# Mutations in a minibinder against a bacterial alcohol dehydrogenase domain protein

The target was a bacterial protein containing an alcohol dehydrogenase catalytic domain. Its binding site combined a strand edge with adjacent nonpolar and charged surface.

Target sequence: MPDHSALWLPAKRSSFAVGSNTYTRPQPDEIVVRNRAVAVNPVDRLLPTIGDFVFPWLQYPVVPGSDLAGEVVEVGSKVTRFRVGDRVLGHALGVEKGRSASAEGAFQSFTIVLEHMASPLPAALS

Starting binder, 63 residues: MRFRIYPVEQVRELPDRDPEALAEAARELGLDPDDPDLIEEARAVVRMSGAIADYIIVIDPDD

This is the structural model for those sequences.
Amino acid sequence: MPDHSALWLPAKRSSFAVGSNTYTRPQPDEIVVRNRAVAVNPVDRLLPTIGDFVFPWLQYPVVPGSDLAGEVVEVGSKVTRFRVGDRVLGHALGVEKGRSASAEGAFQSFTIVLEHMASPLPAALS
Amino acid sequence: MRFRIYPVEQVRELPDRDPEALAEAARELGLDPDDPDLIEEARAVVRMSGAIADYIIVIDPDD
């Protein structure tokens, strides 16, 4: 079983905490990315302070973060643009209304990304 | 699993034309110099978010 860790925001107005997460399999239009690098935008690091005001729909505990890069480790049944082993850039939708609080944030080992929200990494190996 | 945090400037300052200088700079940051895919992943994320992001997180397994 792969080691799966996440940076959680456990409750509104709380501090980030490292904890385990469950690996989530992709829906037909999704990929799973094993993250290597993720960006910390101001909105991500301010989430403990203002997240309940700015994102009132947010369910806690939540894994935030949106901009990620890594390797595709699983693809949904309808995915055609990527295969396992591809390196990608992705924009995860984690804190958006209606998205999974635990599976679709970037601050973790494995993130669900919609196929159309990912693009190929221009890598030295391709 | 280890989350290591870097200011985006440290990634921007990595050498891009001299492989030996890049390897030394990567070692100083604790990045694997023999993993050029990681360096490119970090650079790509900084470029995608660089106007507004102030840090990146590198995610790797514990040794």
């Amino acid at each position: 079983m792969p080691d799966h860790s996440a940076l959680w925001l456990p409750a509104k107005r709380s501090s980030f905490a490292v904890g385990s997460n469950t690996y989530t399999r992709p829906q037909p239009d999704e990929i799973v990315v094993r993250n290597r690098a993720v960006a910390v935008n101001p909105v991500d690091r301010l989430l403990p302070t203002i997240g309940d005001f700015v994102f009132p729909w947010l369910q806690y505990p939540v894994v935030p973060g949106s901009d990620l890069a890594g390797e595709v480790v699983e693809v949904g049944s309808k995915v055609t643009r990527f295969r396992v082993g591809d390196r990608v850039l992705g924009h995860a939708l984690g804190v958006e209304k209606g998205r999974s609080a635990s599976a679709e944030g970037a601050f973790q080992s494995f993130t669900i990304v919609l196929e159309h929200m990912a693009s190929p990494l221009p890598a030295a190996l391709s | 699993m280890r989350f290591r945090i870097y200011p985006v400037e440290q990634v921007r300052e990595l050498p891009d034309r001299d492989p030996e200088a890049l390897a030394e700079a990567a070692r100083e940051l604790g990045l694997d110099p023999d993993d050029p895919d990681l360096i490119e992943e970090a650079r790509a994320v900084v470029r995608m978010s660089g106007a507004i992001a102030d840090y990146i997180i590198v995610i790797d397994p514990d040794d």

Initially, the binder's second strand paired with target R36, V38 and V40, its third helix lay across target A69 and L89, and its first strand met target residues 5 to 7. All structures and binding outcomes here were computed, not measured.

## Trial 1: E41N

E41N, in the third helix, lowered predicted affinity. Asparagine still touched target R36 and A69 and hydrogen-bonded to the backbone of target G70, but lost glutamate's salt bridge to R36. New salt bridges from binder D37 and E40 apparently did not compensate.

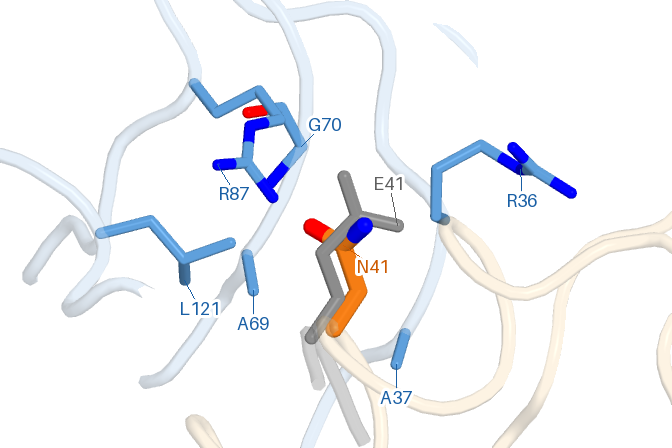
E41N near target R36, A69 and G70, with the old side chain gray, the new one orange and target residues blue. Each close-up shows one of several predicted models, with close polar atoms joined by dashes; the discussion ignores those that don't recur across predictions.

## Trial 2: E41A, A53I and Y55E

Together, E41A, A53I and Y55E made the binder more likely to bind, by the model. Alanine 41 gave up target R36 but kept A69. Isoleucine 53, in the loop before the second strand, packed against target A39, V40 and N41, which alanine had only grazed. On that strand, glutamate 55 kept its backbone bond to target V40 and formed a salt bridge with target R45, while binder D54 lost both interactions. No mutation could be credited alone, and the three-mutation variant became the parent sequence.

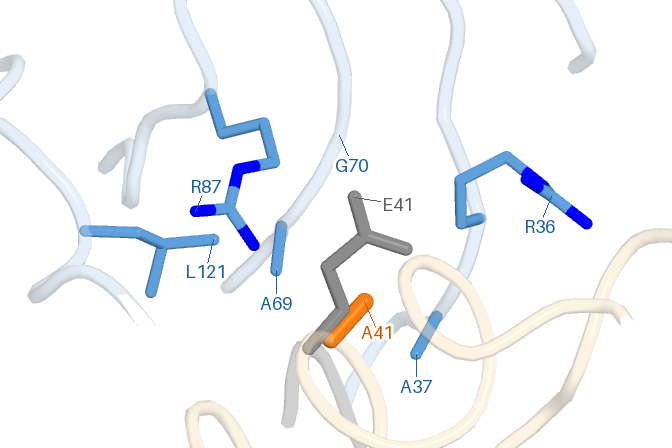
E41A beside target R36, A69 and L121.

## Trial 3: F3V, L38D and D54Y

Predicted affinity fell sharply with F3V, L38D and D54Y, and no reliable complex emerged. In the first strand, binder F3 had covered target S5, A6, L7, V18 and Q108, probably too broad a patch for valine. Helical L38 had rested on target R36, whereas loop residue D54 had hardly reached the target.

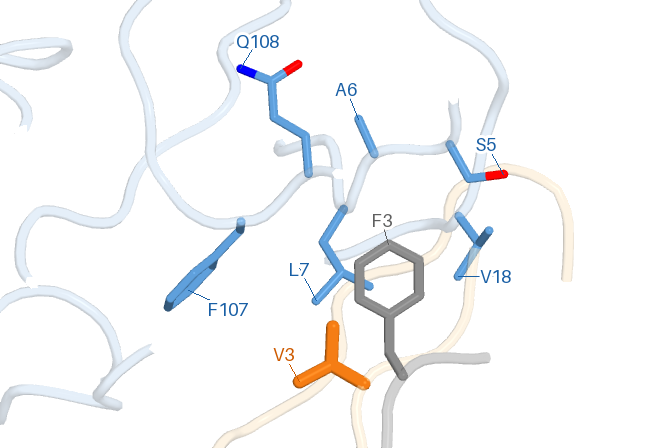
F3V, overlaid on the parent's pose, near target S5, L7 and V18.

## Trial 4: L38V, S49M and E55D

With L38V, S49M and E55D, binding was far less likely, by the model, which could not place the binder confidently. The mutations shortened the side chains that had met target R36 and R45, and removed the hydroxyl with which helical S49 had bonded to target D67.

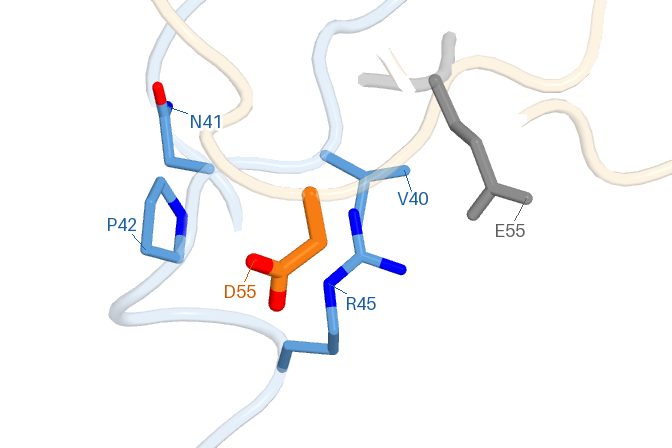
E55D, overlaid on the parent's pose, near target V40 and R45.

## Trial 5: I5L, A41E and E55Y

The combination of I5L, A41E and E55Y had lower predicted affinity. Leucine 5, in the first strand, only brushed target V40. Glutamate 41 formed salt bridges with target R36 and R87, while tyrosine 55 lay against target R45 and left that salt bridge to binder D54. Added charge pairs thus did not ensure a better prediction.

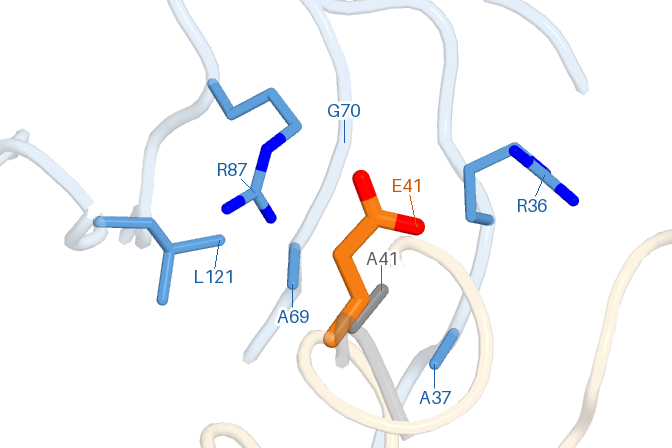
A41E among target R36, A69 and R87.

## Trial 6: L38Q, M48H and I56A

L38Q, M48H and I56A left the binder much less likely to bind, by the model, with its placement uncertain. Helical M48 had packed against target D67 and L89, where a rigid, polar histidine may fit poorly. Binder L38 also became polar beside target R36. Strand residue I56 had scarcely touched the target, though it may have supported the binder's fold.

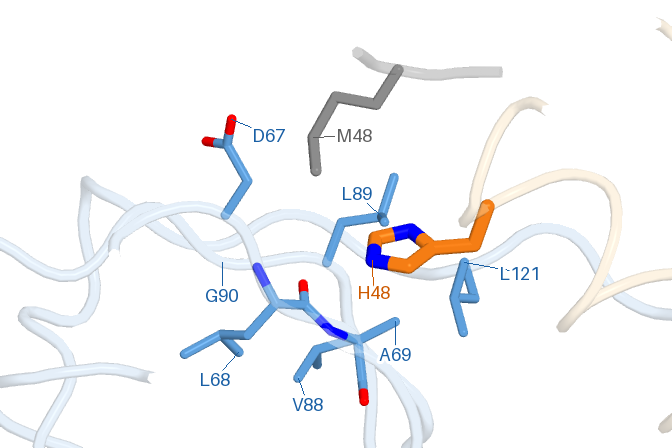
M48H, overlaid on the parent's pose, near target D67 and L89.

## Trial 7: F3L, D37Y and S49H

A large drop in predicted affinity followed F3L, D37Y and S49H, and no dependable pose remained. Binder position 3 lost its aromatic ring, helical position 37 lost the charge that had paired with target R87, and position 49 grew bulky beside target D67. Any of these could have contributed.

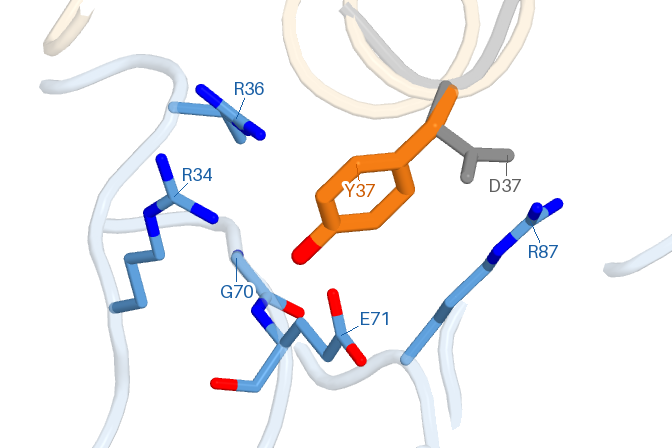
D37Y near target R36 and R87.

## Trial 8: F3N, V45S and S49P

F3N, V45S and S49P also gave much lower predicted affinity, without a trustworthy complex. Helical V45 had nestled among target A37, V38, A39, L68 and A69, a nonpolar surface ill suited to serine. Asparagine made binder position 3 polar too, and proline may have distorted the helix.

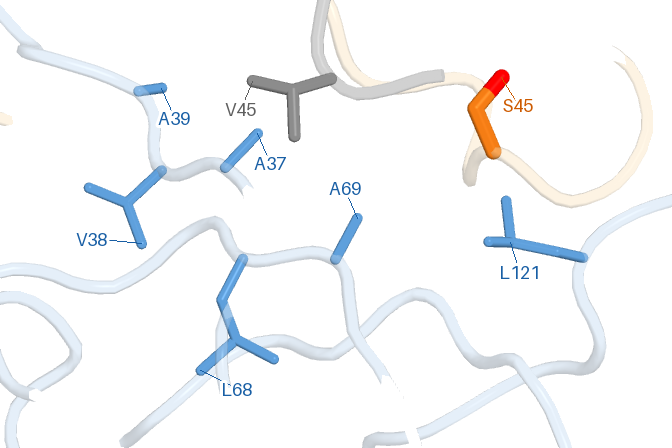
V45S, overlaid on the parent's pose, near target A37, A39 and A69.

## Trial 9: M1S, S49T and D60N

By the model, M1S, S49T and D60N made binding far less likely. Terminal serine 1 kept its backbone bond to target D3 and traded methionine's packing for a hydrogen bond to target S109. Threonine 49 touched target D67 without serine's hydrogen bond, and asparagine 60, in the second strand, lost the salt bridge to target R36.

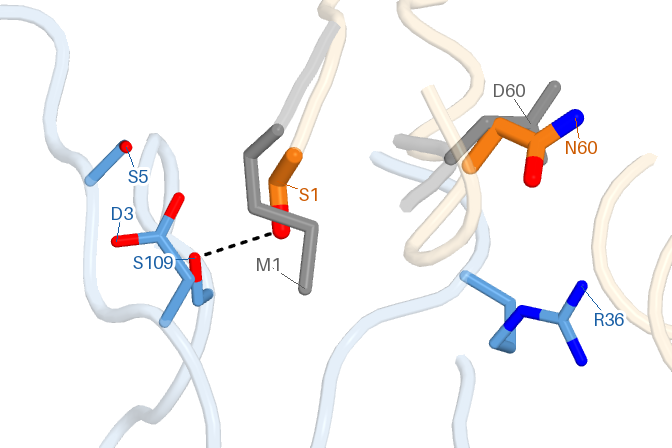
M1S and D60N with target D3, S109 and R36.

## Trial 10: E55D

E55D alone greatly lowered predicted affinity. Aspartate kept the backbone bond and packing with target V40, but the salt bridge to target R45 disappeared, and binder I57 lost its packing on target V38. The charge was unchanged, so side-chain length appeared to matter.

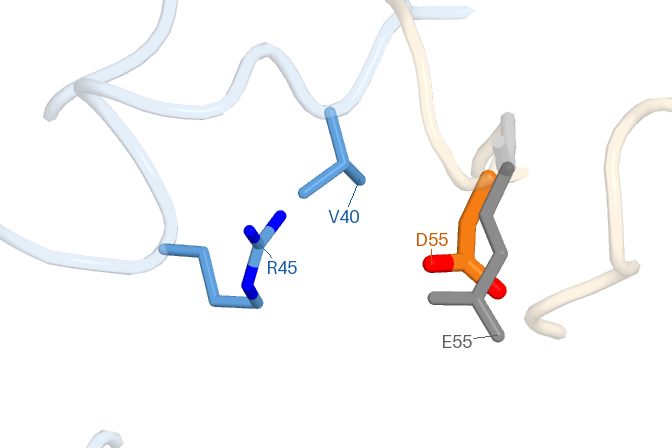
E55D beside target V40 and R45.

## Trial 11: E40P, A44E and E55F

Predicted affinity was far lower for E40P, A44E and E55F, which yielded no credible pose. Proline entered the third helix at a position with little target contact. Glutamate put charge where binder A44 had met nonpolar target L89 and L121, and phenylalanine removed the acid facing target R45.

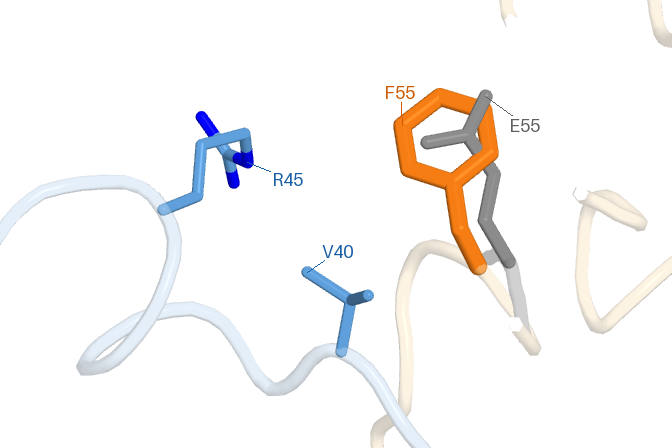
E55F near target V40 and R45.

## Trial 12: A41G

A41G made the binder much less likely to bind, by the model. Alanine had packed on target A69, whereas glycine barely reached it. The missing methyl group and glycine's tendency to destabilize helices were both plausible causes.

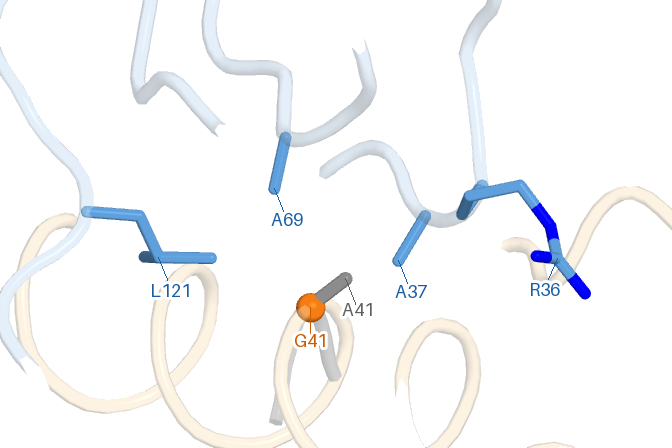
A41G near target A37, A69 and L121.

## Trial 13: D60M

D60M raised predicted affinity, and this variant became the parent sequence. Aspartate's salt bridge to target R36 vanished, methionine made no lasting contact, and binder M1 lost some packing. The contacts did not explain the gain, but the salt bridge was evidently dispensable.

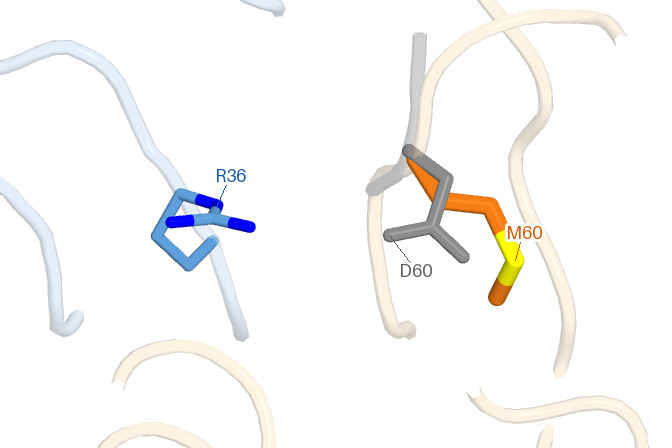
D60M beside target R36.

## Trial 14: M1F, D37E and I53M

For M1F, D37E and I53M, predicted affinity dropped steeply and the pose was unresolved. Binder M1 had bonded to target D3 through its backbone, and glutamate 37 retained the charge facing target R87. Flexible methionine may have fitted target A39, V40 and N41 less well than isoleucine, but the effects were inseparable.

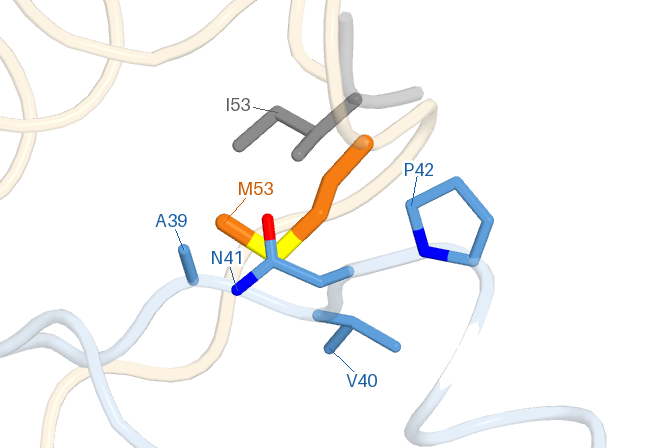
I53M, overlaid on the parent's pose, near target A39, V40 and N41.

## Trial 15: I59E

With I59E, the model found binding far less likely and settled on no firm pose. Isoleucine, in the second strand, had packed against target N35 and shared a backbone bond with target R36. Glutamate, being charged and less suited to strands, may have loosened that pairing.

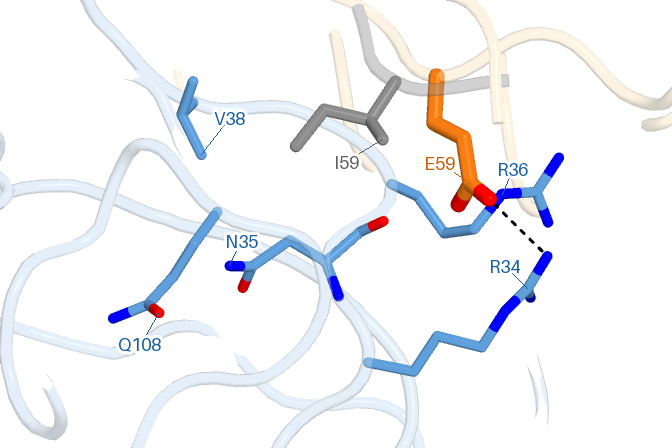
I59E near target N35 and R36.

## Trial 16: I53V

Predicted affinity was lower with I53V. The shorter side chain kept target N41 but lost A39 and V40, and binder S49 lost its hydrogen bond to target D67. Despite new contacts from the helix, isoleucine's extra carbon seemed useful.

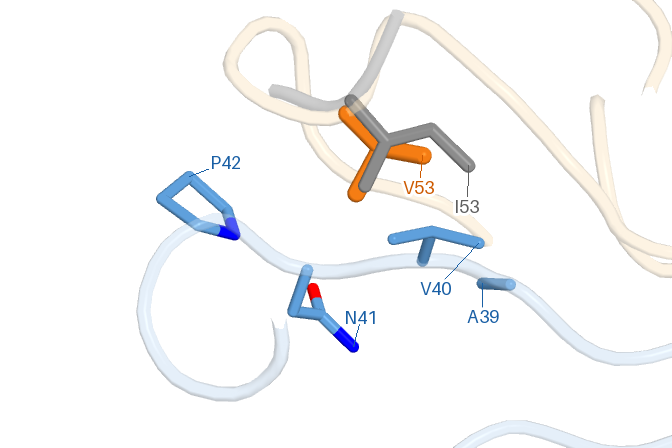
I53V beside target A39, V40 and N41.

## Trial 17: E55Y

E55Y by itself gave much lower predicted affinity. Tyrosine kept the interactions with target V40 and added packing on target R45, which also paired with binder D54. Glutamate 55 had no salt bridge in this parent sequence, so the contacts left the decline unexplained.

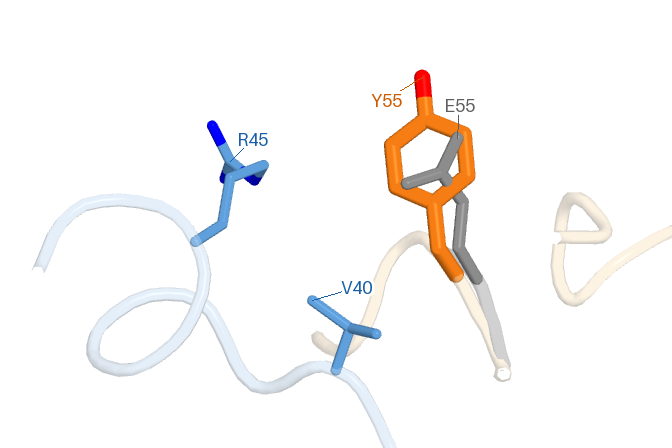
E55Y beside target V40 and R45.

## Trial 18: E55G

Binding was far less likely with E55G, by the model, and no convincing complex formed. Glycine removed the side chain that had rested on target V40, and its flexibility may have weakened the backbone pairing there.

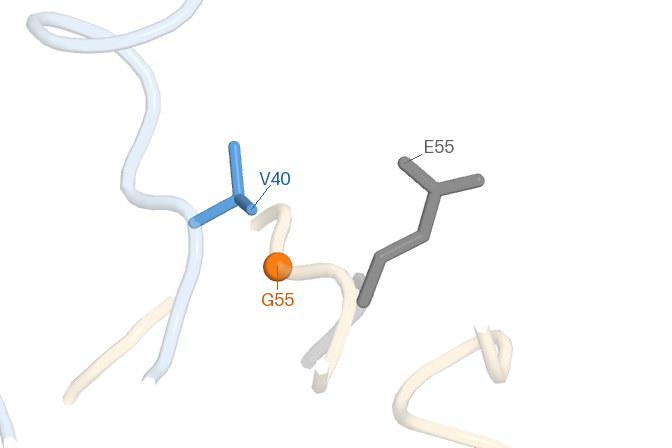
E55G near target V40.

## The resulting design

The best design came from trial 13 and carried E41A, A53I, Y55E and D60M. Its interface was confidently modelled, and its predicted affinity exceeded that of the starting binder.

Final sequence: MRFRIYPVEQVRELPDRDPEALAEAARELGLDPDDPDLIEAARAVVRMSGAIIDEIIVIMPDD

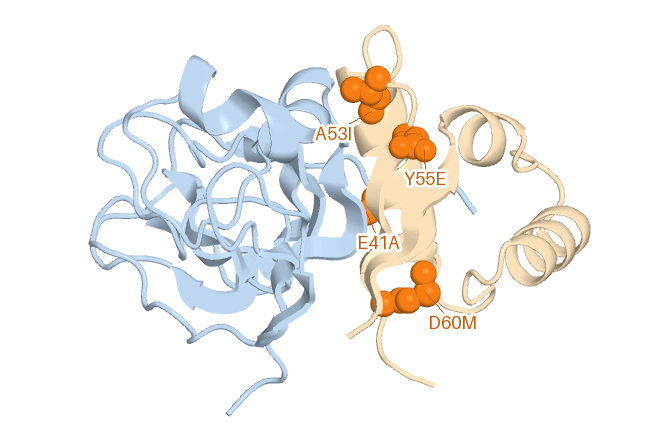
The final complex, with the target pale blue, the binder pale orange and side chains differing from the start as orange spheres.

## What the predictions favored

The predictions favored a binder strand paired through positions 55, 57 and 59 with target V40, V38 and R36. Single mutations supported glutamate at binder position 55 over aspartate, tyrosine or glycine, isoleucine at 59 over glutamate, and isoleucine at 53 over valine. At 60, methionine surpassed aspartate, for unclear reasons.

In the helix, the favored design placed nonpolar A41, A44, V45 and M48 against target A37, A39, A69, L89 and L121. Binder F3 covered the patch around target L7, D37 paired with target R87, L38 rested on target R36, and S49 hydrogen-bonded to target D67. Apart from position 41, these residues were changed only in combinations, so their individual importance remained uncertain.

The predictions argued against glycine at binder positions 41 and 55 and asparagine at 41, and more tentatively against helical prolines and polar side chains on the nonpolar face. Additional salt bridges were not a reliable route to higher predicted affinity.